Changing a minibinder against a Lutimonas outer membrane protein

The target is an outer membrane beta-barrel protein from Lutimonas.

Target sequence: MLLIPVIAAAQLNANISRDAEKKGFMSLAGSYGQVFERDAHFFGFSGEYSRRLNKVPIGIAGSLMWDQETDVKKDKVVSTFTAAITGSYLISERWSVGTGLGKGFMDTDNKDKNYKFTSGDWSTALFFGYLIPLNLKSSLGLSASYEYNISGKETSFSIDLSYGFTM

Starting binder sequence: SKEKVDKAAKELLDAIDEVKEAAKKDAKGEEDGAQELFEAKMKLFFTMVAVFSGDLDDDEFDDLILELLSN

All structures and binding effects described here were predicted by computation, and none were measured.

Trial 1. The binder's position 45, in helix 2, was changed from F to L. F45 had rested against the target's strand residues G62, S63 and L64. The change was predicted to reduce affinity greatly, so the starting design remained the best design so far. The variant could not be placed reliably on the target. Glycine leaves a strand's backbone exposed, and a flat ring probably covers such a spot better than branched leucine does.

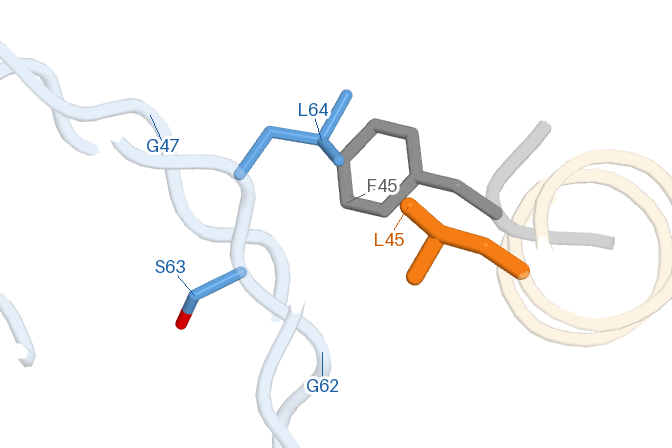
F to L at position 45, near target G47, G62, S63 and L64, with the old side chain gray, the new one orange and target residues blue. These views use one predicted model apiece and draw its polar contacts as dashes; only those that persist from model to model count as bonds in the text.

Trial 2. Two changes fell in the binder's loop between helices 2 and 3: L to M at position 56 and D to L at position 57. Both old residues had made backbone hydrogen bonds to target R51. Predicted binding deteriorated sharply, and the pair was dropped. No dependable complex emerged. Side chains influence a loop's shape, so either change may have disturbed the backbone presented to R51.

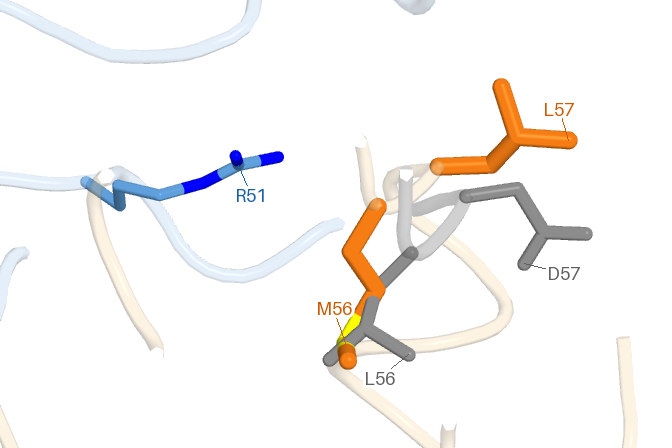
L to M at position 56 and D to L at position 57, with target R51.

Trial 3. Helix 2 received Q to N at position 35, M to F at position 48 and V to F at position 49. Q35 had touched target F117, M48 target Y49 and G62, and V49 target Y49. In the prediction, the combination seemed to hurt binding badly, and it was discarded. Its position on the target was uncertain. Neighboring new rings might have crowded target Y49, though no change was tested alone.

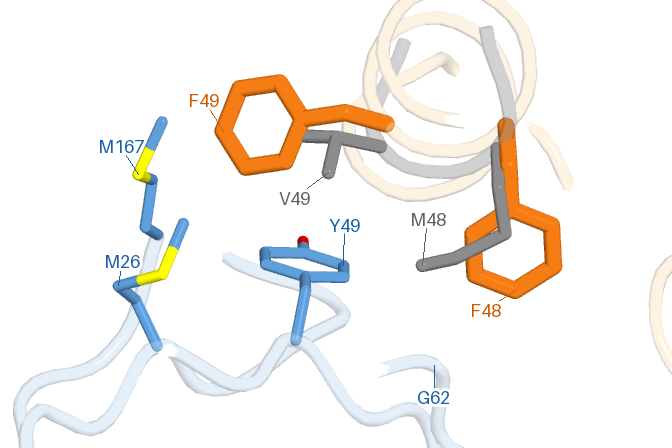
M to F at position 48 and V to F at position 49, laid onto the earlier design's pose, with target M26, Y49, G62 and M167.

Trial 4. Q to N at position 35 was joined by K to D at position 43 and T to S at position 47, all in helix 2. Only Q35 had a steady target contact, with F117. Against the best design so far, the computed effect was a large reduction in binding, and nothing was kept. The binder found no convincing placement. The contacts did not explain this, although aspartate's poor helix-forming tendency may have contributed.

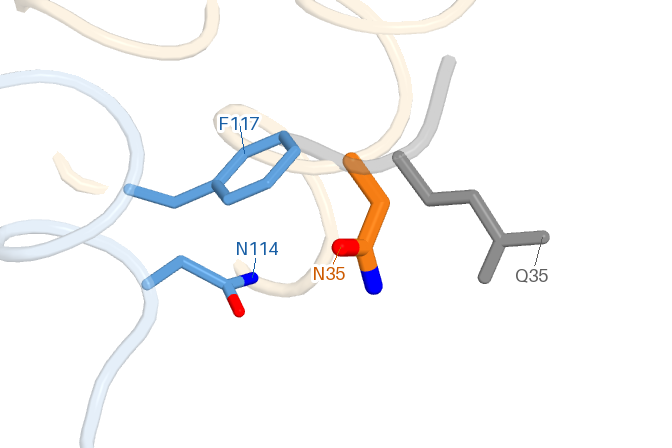
Q to N at position 35, with target N114 and F117.

Trial 5. The changes were F to H at position 45 and, in helix 3, F to L at position 61 and I to L at position 65. F45 had covered target G62 to L64, F61 had lain along target R51, R52 and L53, and I65 had touched L53. This variant was expected to bind much more loosely and was set aside. Its complex was unreliable. Histidine's smaller, more polar ring may suit the strand surface poorly, but the leucines could also have been responsible.

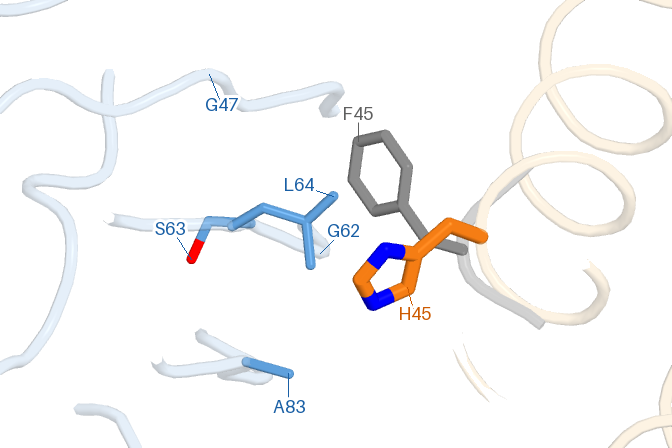
F to H at position 45, laid onto the earlier design's pose, with target G47, G62, S63, L64 and A83.

Trial 6. F to V at position 45 came with D to E at position 59, in helix 3. F45 had sat over target G62 to L64, and D59 had hydrogen-bonded to N54 in a target loop. The pair was modelled as strongly affinity-reducing and was not retained. No clear binding arrangement appeared. Valine offers even less surface than leucine, which fit the reading of trial 1, although the longer glutamate might also have missed N54.

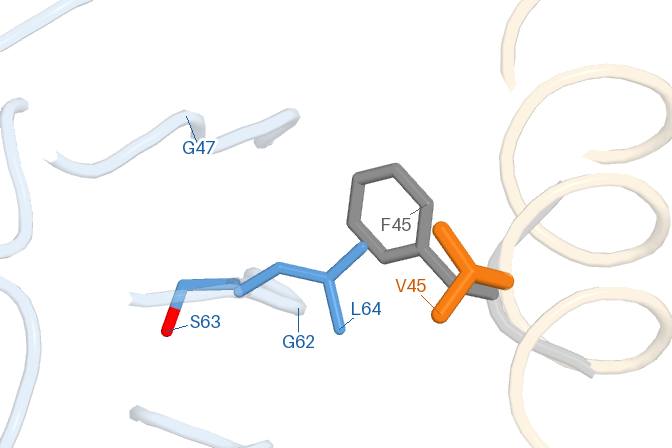
F to V at position 45, laid onto the earlier design's pose, with target G47, G62, S63 and L64.

Trial 7. This trial made V to A at position 49, D to P at position 62 and I to A at position 65. V49 had touched target Y49, and I65 target L53. D62, in helix 3, had leaned on target L53 and N54 and hydrogen-bonded to the backbone of N54 and K55. Binding probably deteriorated greatly, according to the prediction, and the changes were dropped. The docking was uncertain. Proline cannot make aspartate's side-chain hydrogen bonds and tends to bend helices, while the alanines removed nonpolar surface, so several causes were plausible.

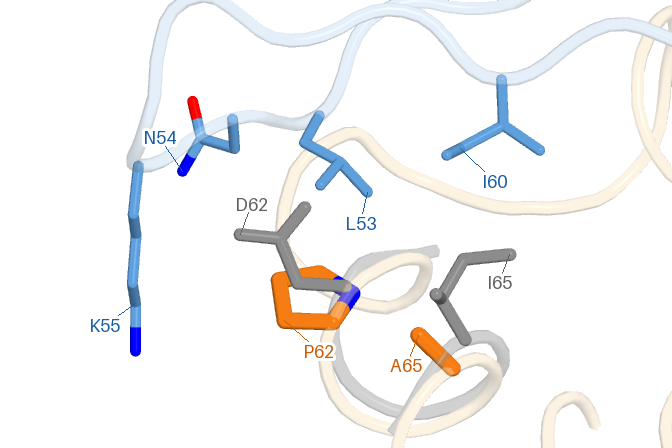
D to P at position 62 and I to A at position 65, laid onto the earlier design's pose, with target L53, N54, K55 and I60.

Trial 8. The binder took Q to V at position 35, F to W at position 52 and D to E at position 59. Q35 had met target F117, and D59 target N54. F52, late in helix 2, had contacted target Y49 and I60 and made a backbone hydrogen bond to R51. The set seemed very harmful to computed binding and was abandoned. No trustworthy complex formed. Tryptophan may have been too bulky there, though its effect could not be separated from the others.

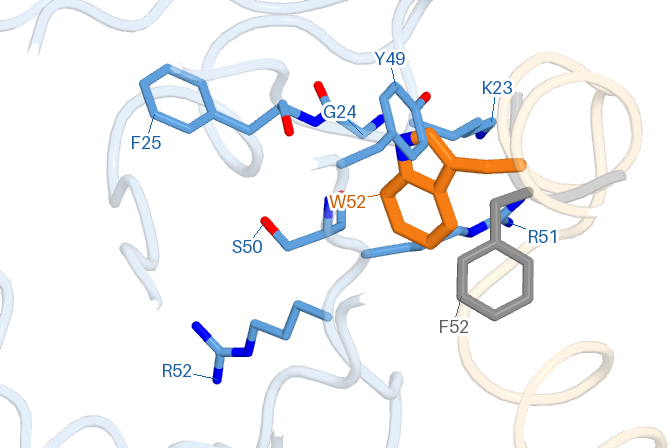
F to W at position 52, laid onto the earlier design's pose, with target K23, G24, F25, Y49, S50, R51 and R52.

Trial 9. Helix 2 received A to G at position 34 and M to F at position 48. A34 had touched target F117, and M48 target Y49 and G62. The predicted effect was a steep reduction in binding, so neither was kept. The placement was again doubtful. Glycine can loosen a helix, and a rigid ring may fit worse than flexible methionine, as trial 3 had also suggested.

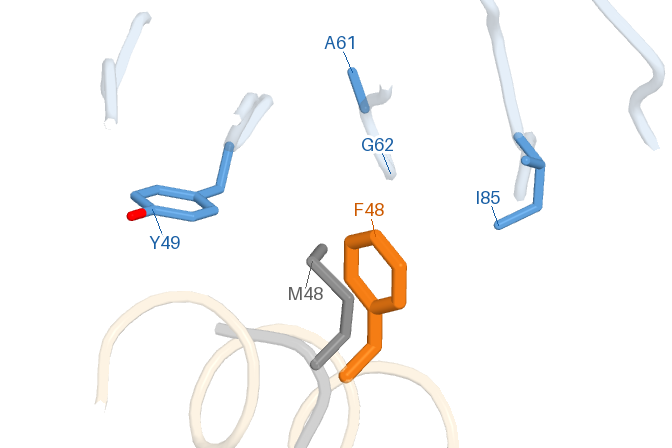
M to F at position 48, with target Y49, A61, G62 and I85.

Trial 10. The changes were F to L at position 38, F to L at position 61 and D to E at position 62. F38, in helix 2, had met target F105 and F117, while F61 and D62 had together held target R51 through K55. The variant was predicted to bind far more loosely and was discarded. It had no well-defined position. Losing ring surface or overreaching the target loop's backbone could each have mattered.

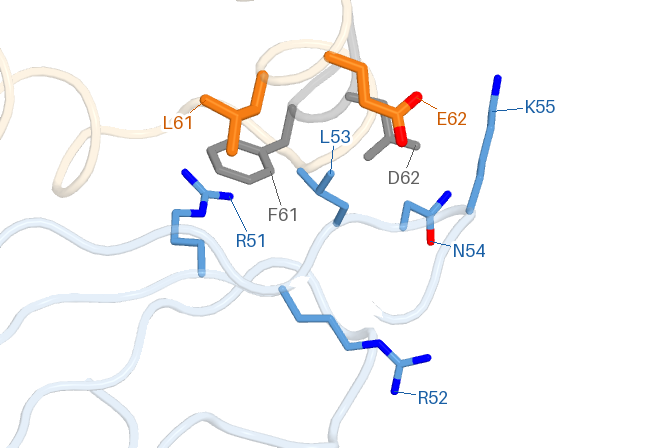
D to E at position 62 and F to L at position 61, with target R51, R52, L53, N54 and K55.

Trial 11. F to Y at position 38 and F to W at position 45 accompanied G to A at position 54, in the binder's loop. F38 had contacted target F105 and F117, F45 had covered target G62 to L64, and G54 had only grazed target K23. The trio was computed to lower affinity greatly and was dropped. The complex could not be modelled with confidence. Position 45 may need phenylalanine's particular size, although the added hydroxyl or a stiffer loop could also explain the result.

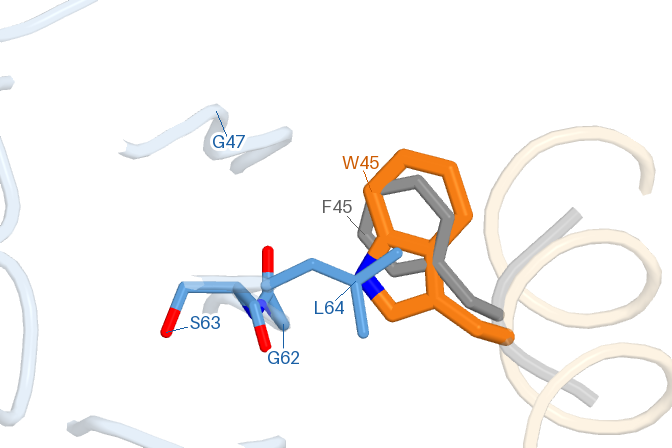
F to W at position 45, with target G47, G62, S63 and L64.

Trial 12. The only change was F to I at position 38, where the ring had lain against target F105 and F117. Predicted binding improved, and this became the best design so far. I38 touched target F81 and F105. Binder L37 gained target F105 and binder K41 gained target A83, while A34 and Q35 lost target F117 and M42 lost target L64. The smaller, still nonpolar side chain probably let helix 2 settle toward F81 and A83.

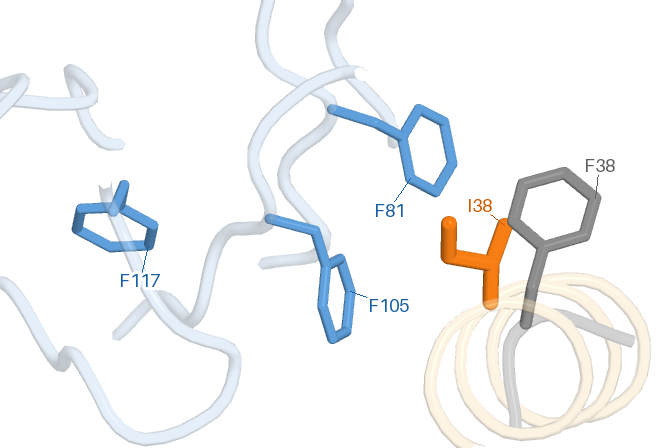
F to I at position 38, with target F81, F105 and F117.

Trial 13. With I38 in place, I to W was tried at position 65, where isoleucine had touched L53 in the target's loop. The change seemed to hurt predicted binding severely and was not kept. The binder no longer had a reliable placement. The large indole ring probably did not fit where compact isoleucine had.

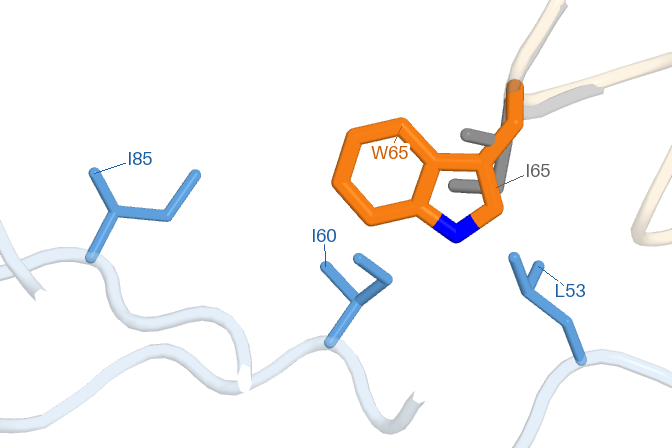
I to W at position 65, laid onto the earlier design's pose, with target L53, I60 and I85.

Trial 14. The changes were L to F at position 44, in helix 2, and L to A at position 66, in helix 3. Neither leucine had steadily contacted the target. Against the best design so far, the modelled effect was an improvement, and both were carried forward. F44 reached target I85, while A66 made no steady contact. Binder K41 now touched target F81 and hydrogen-bonded to its backbone, and F45 gained target G47, but L37 and K41 lost target F105. The longer ring plausibly extended the nonpolar interface, though its share was not isolated.

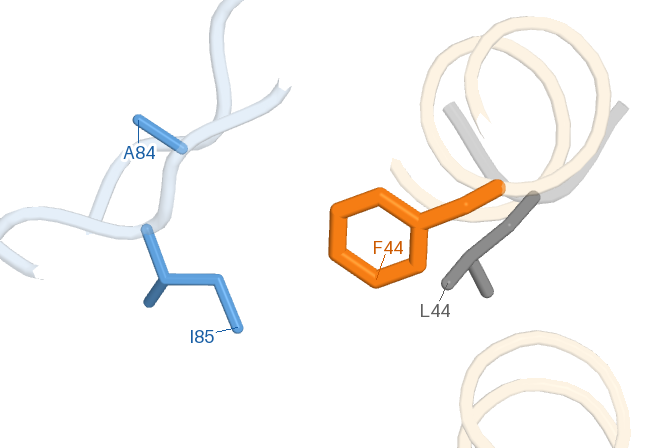
L to F at position 44, with target A84 and I85.

Trial 15. This trial combined M to L at position 42, V to L at position 49 and D to K at position 57. M42 had touched target F81, V49 target M26 and Y49, and D57's backbone had hydrogen-bonded to target R51. The variant was expected to bind much more weakly and was dropped. Its docking was undetermined. Lysine may have been repelled by R51, or the leucines may have fitted poorly.

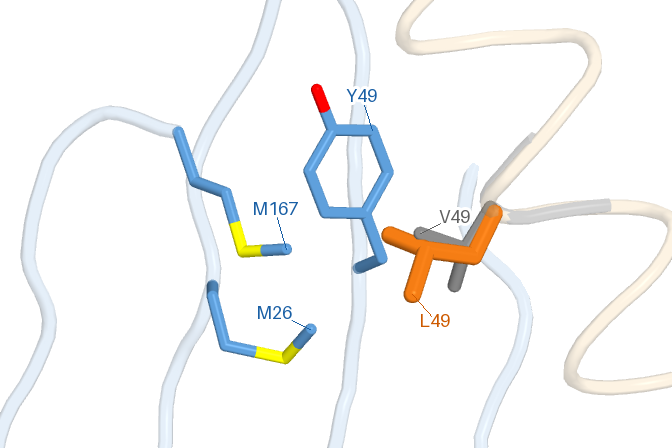
V to L at position 49, laid onto the earlier design's pose, with target M26, Y49 and M167.

Trial 16. M to L at position 48 was paired with F to W at position 61. M48 had rested on target Y49 and G62, and F61 on target R51 to L53. The pair was predicted to be strongly affinity-reducing and was set aside. No credible complex resulted. Both sites may be sensitive to shape, although neither had been changed alone.

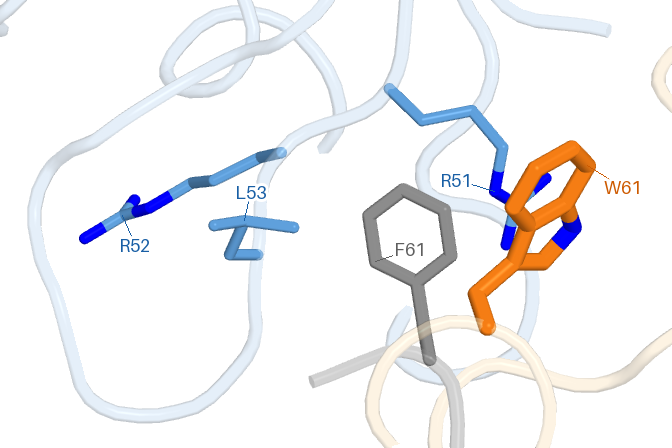
F to W at position 61, with target R51, R52 and L53.

Trial 17. I to F at position 38 restored the original residue in the design carrying F44 and A66. I38 had by then been touching only target F81. Computed binding deteriorated greatly, so I38 stayed. F38 contacted target F81, F105 and F117, and M42 regained target L64. However, binder K41 lost its contact and hydrogen bond with F81, and F45 lost target G47. The ring probably displaced the arrangement that suited K41, so its broader reach brought no benefit.

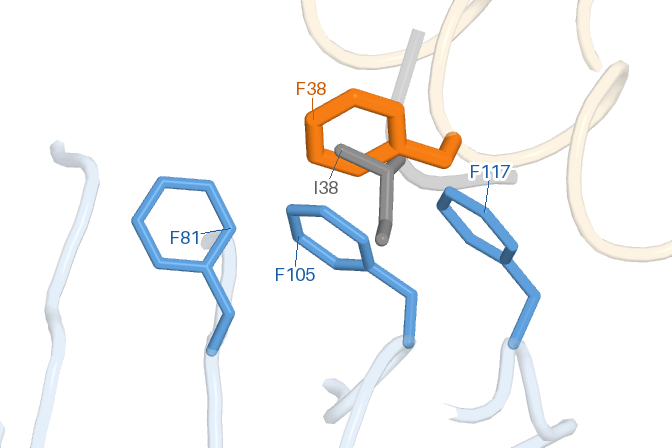
I to F at position 38, with target F81, F105 and F117.

Trial 18. Helix 2 received Q to N at position 35, I to F at position 38 and K to L at position 41. Q35 had lacked steady contacts, I38 had touched target F81, and K41 had met target F81 and A83 and hydrogen-bonded to F81's backbone. The combination seemed to help predicted binding and became the best design so far. The binder shifted, with N35 hydrogen-bonding to target F117's backbone, F38 meeting target F81, F105 and F117, and L41 lying against target A83, K103 and F105. Binder D26 gained a salt bridge to K103, L37 gained K103 and A34 gained target S119, while F45 lost target G47 and E48, and M48 lost target Y49. Given trial 17, N35, L41 or both probably made the ring workable, perhaps because leucine avoided lysine's repulsion from K103.

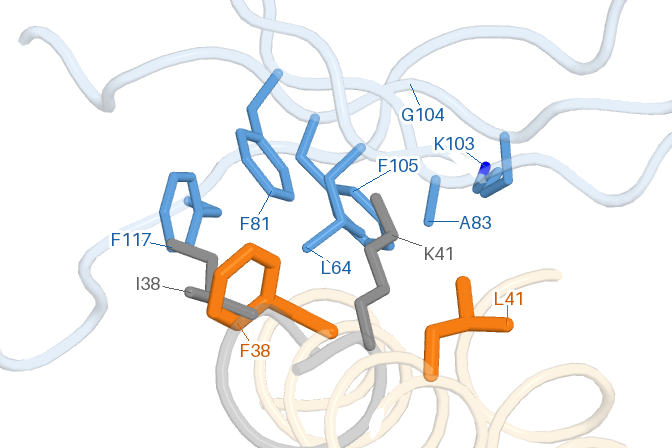
K to L at position 41 and I to F at position 38, with target L64, F81, A83, K103, G104, F105 and F117.

The design from trial 18 was the best overall, with far better predicted binding than the start and a confidently modelled interface. It carried N35, L41, F44 and A66, with F38 restored.

Final binder sequence: SKEKVDKAAKELLDAIDEVKEAAKKDAKGEEDGANELFEALMKFFFTMVAVFSGDLDDDEFDDLIAELLSN

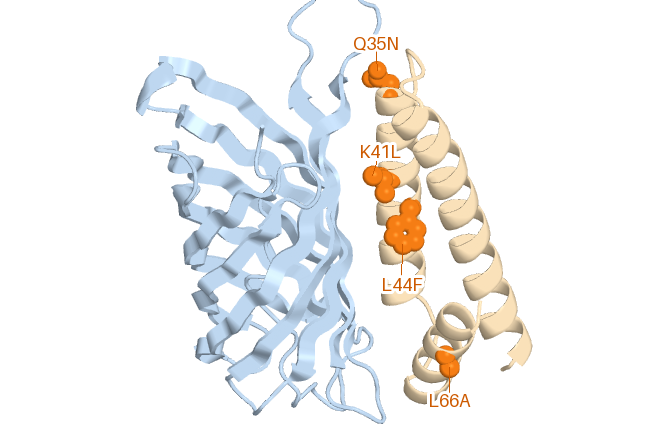
The final complex, with the target pale blue, the binder pale orange and side chains that differ from the start as orange spheres.

The predictions favored a nonpolar face on binder helix 2 along the target's strands: phenylalanine at 45 over G62 to L64, at 44 against I85 and at 52 near Y49 and I60, with methionine at 42 and 48 and valine at 49. Position 38 needed a nonpolar side chain matched to its neighbors: isoleucine alongside Q35 and K41, or phenylalanine alongside N35 and L41.

At the ends of the interface, the favored design paired binder D26 with target K103, and D58, D59 and D62 with target R51 and the loop at N54 and K55. Binder F61 and I65 covered target L53, and the backbone at 56 and 57 held target R51.

The predictions argued most directly against leucine at 45 and tryptophan at 65. More tentatively, since these changes came in groups, they favored leaving the binder's loop, its helix 3 aspartates and its side chains at 48, 49, 52 and 61 alone.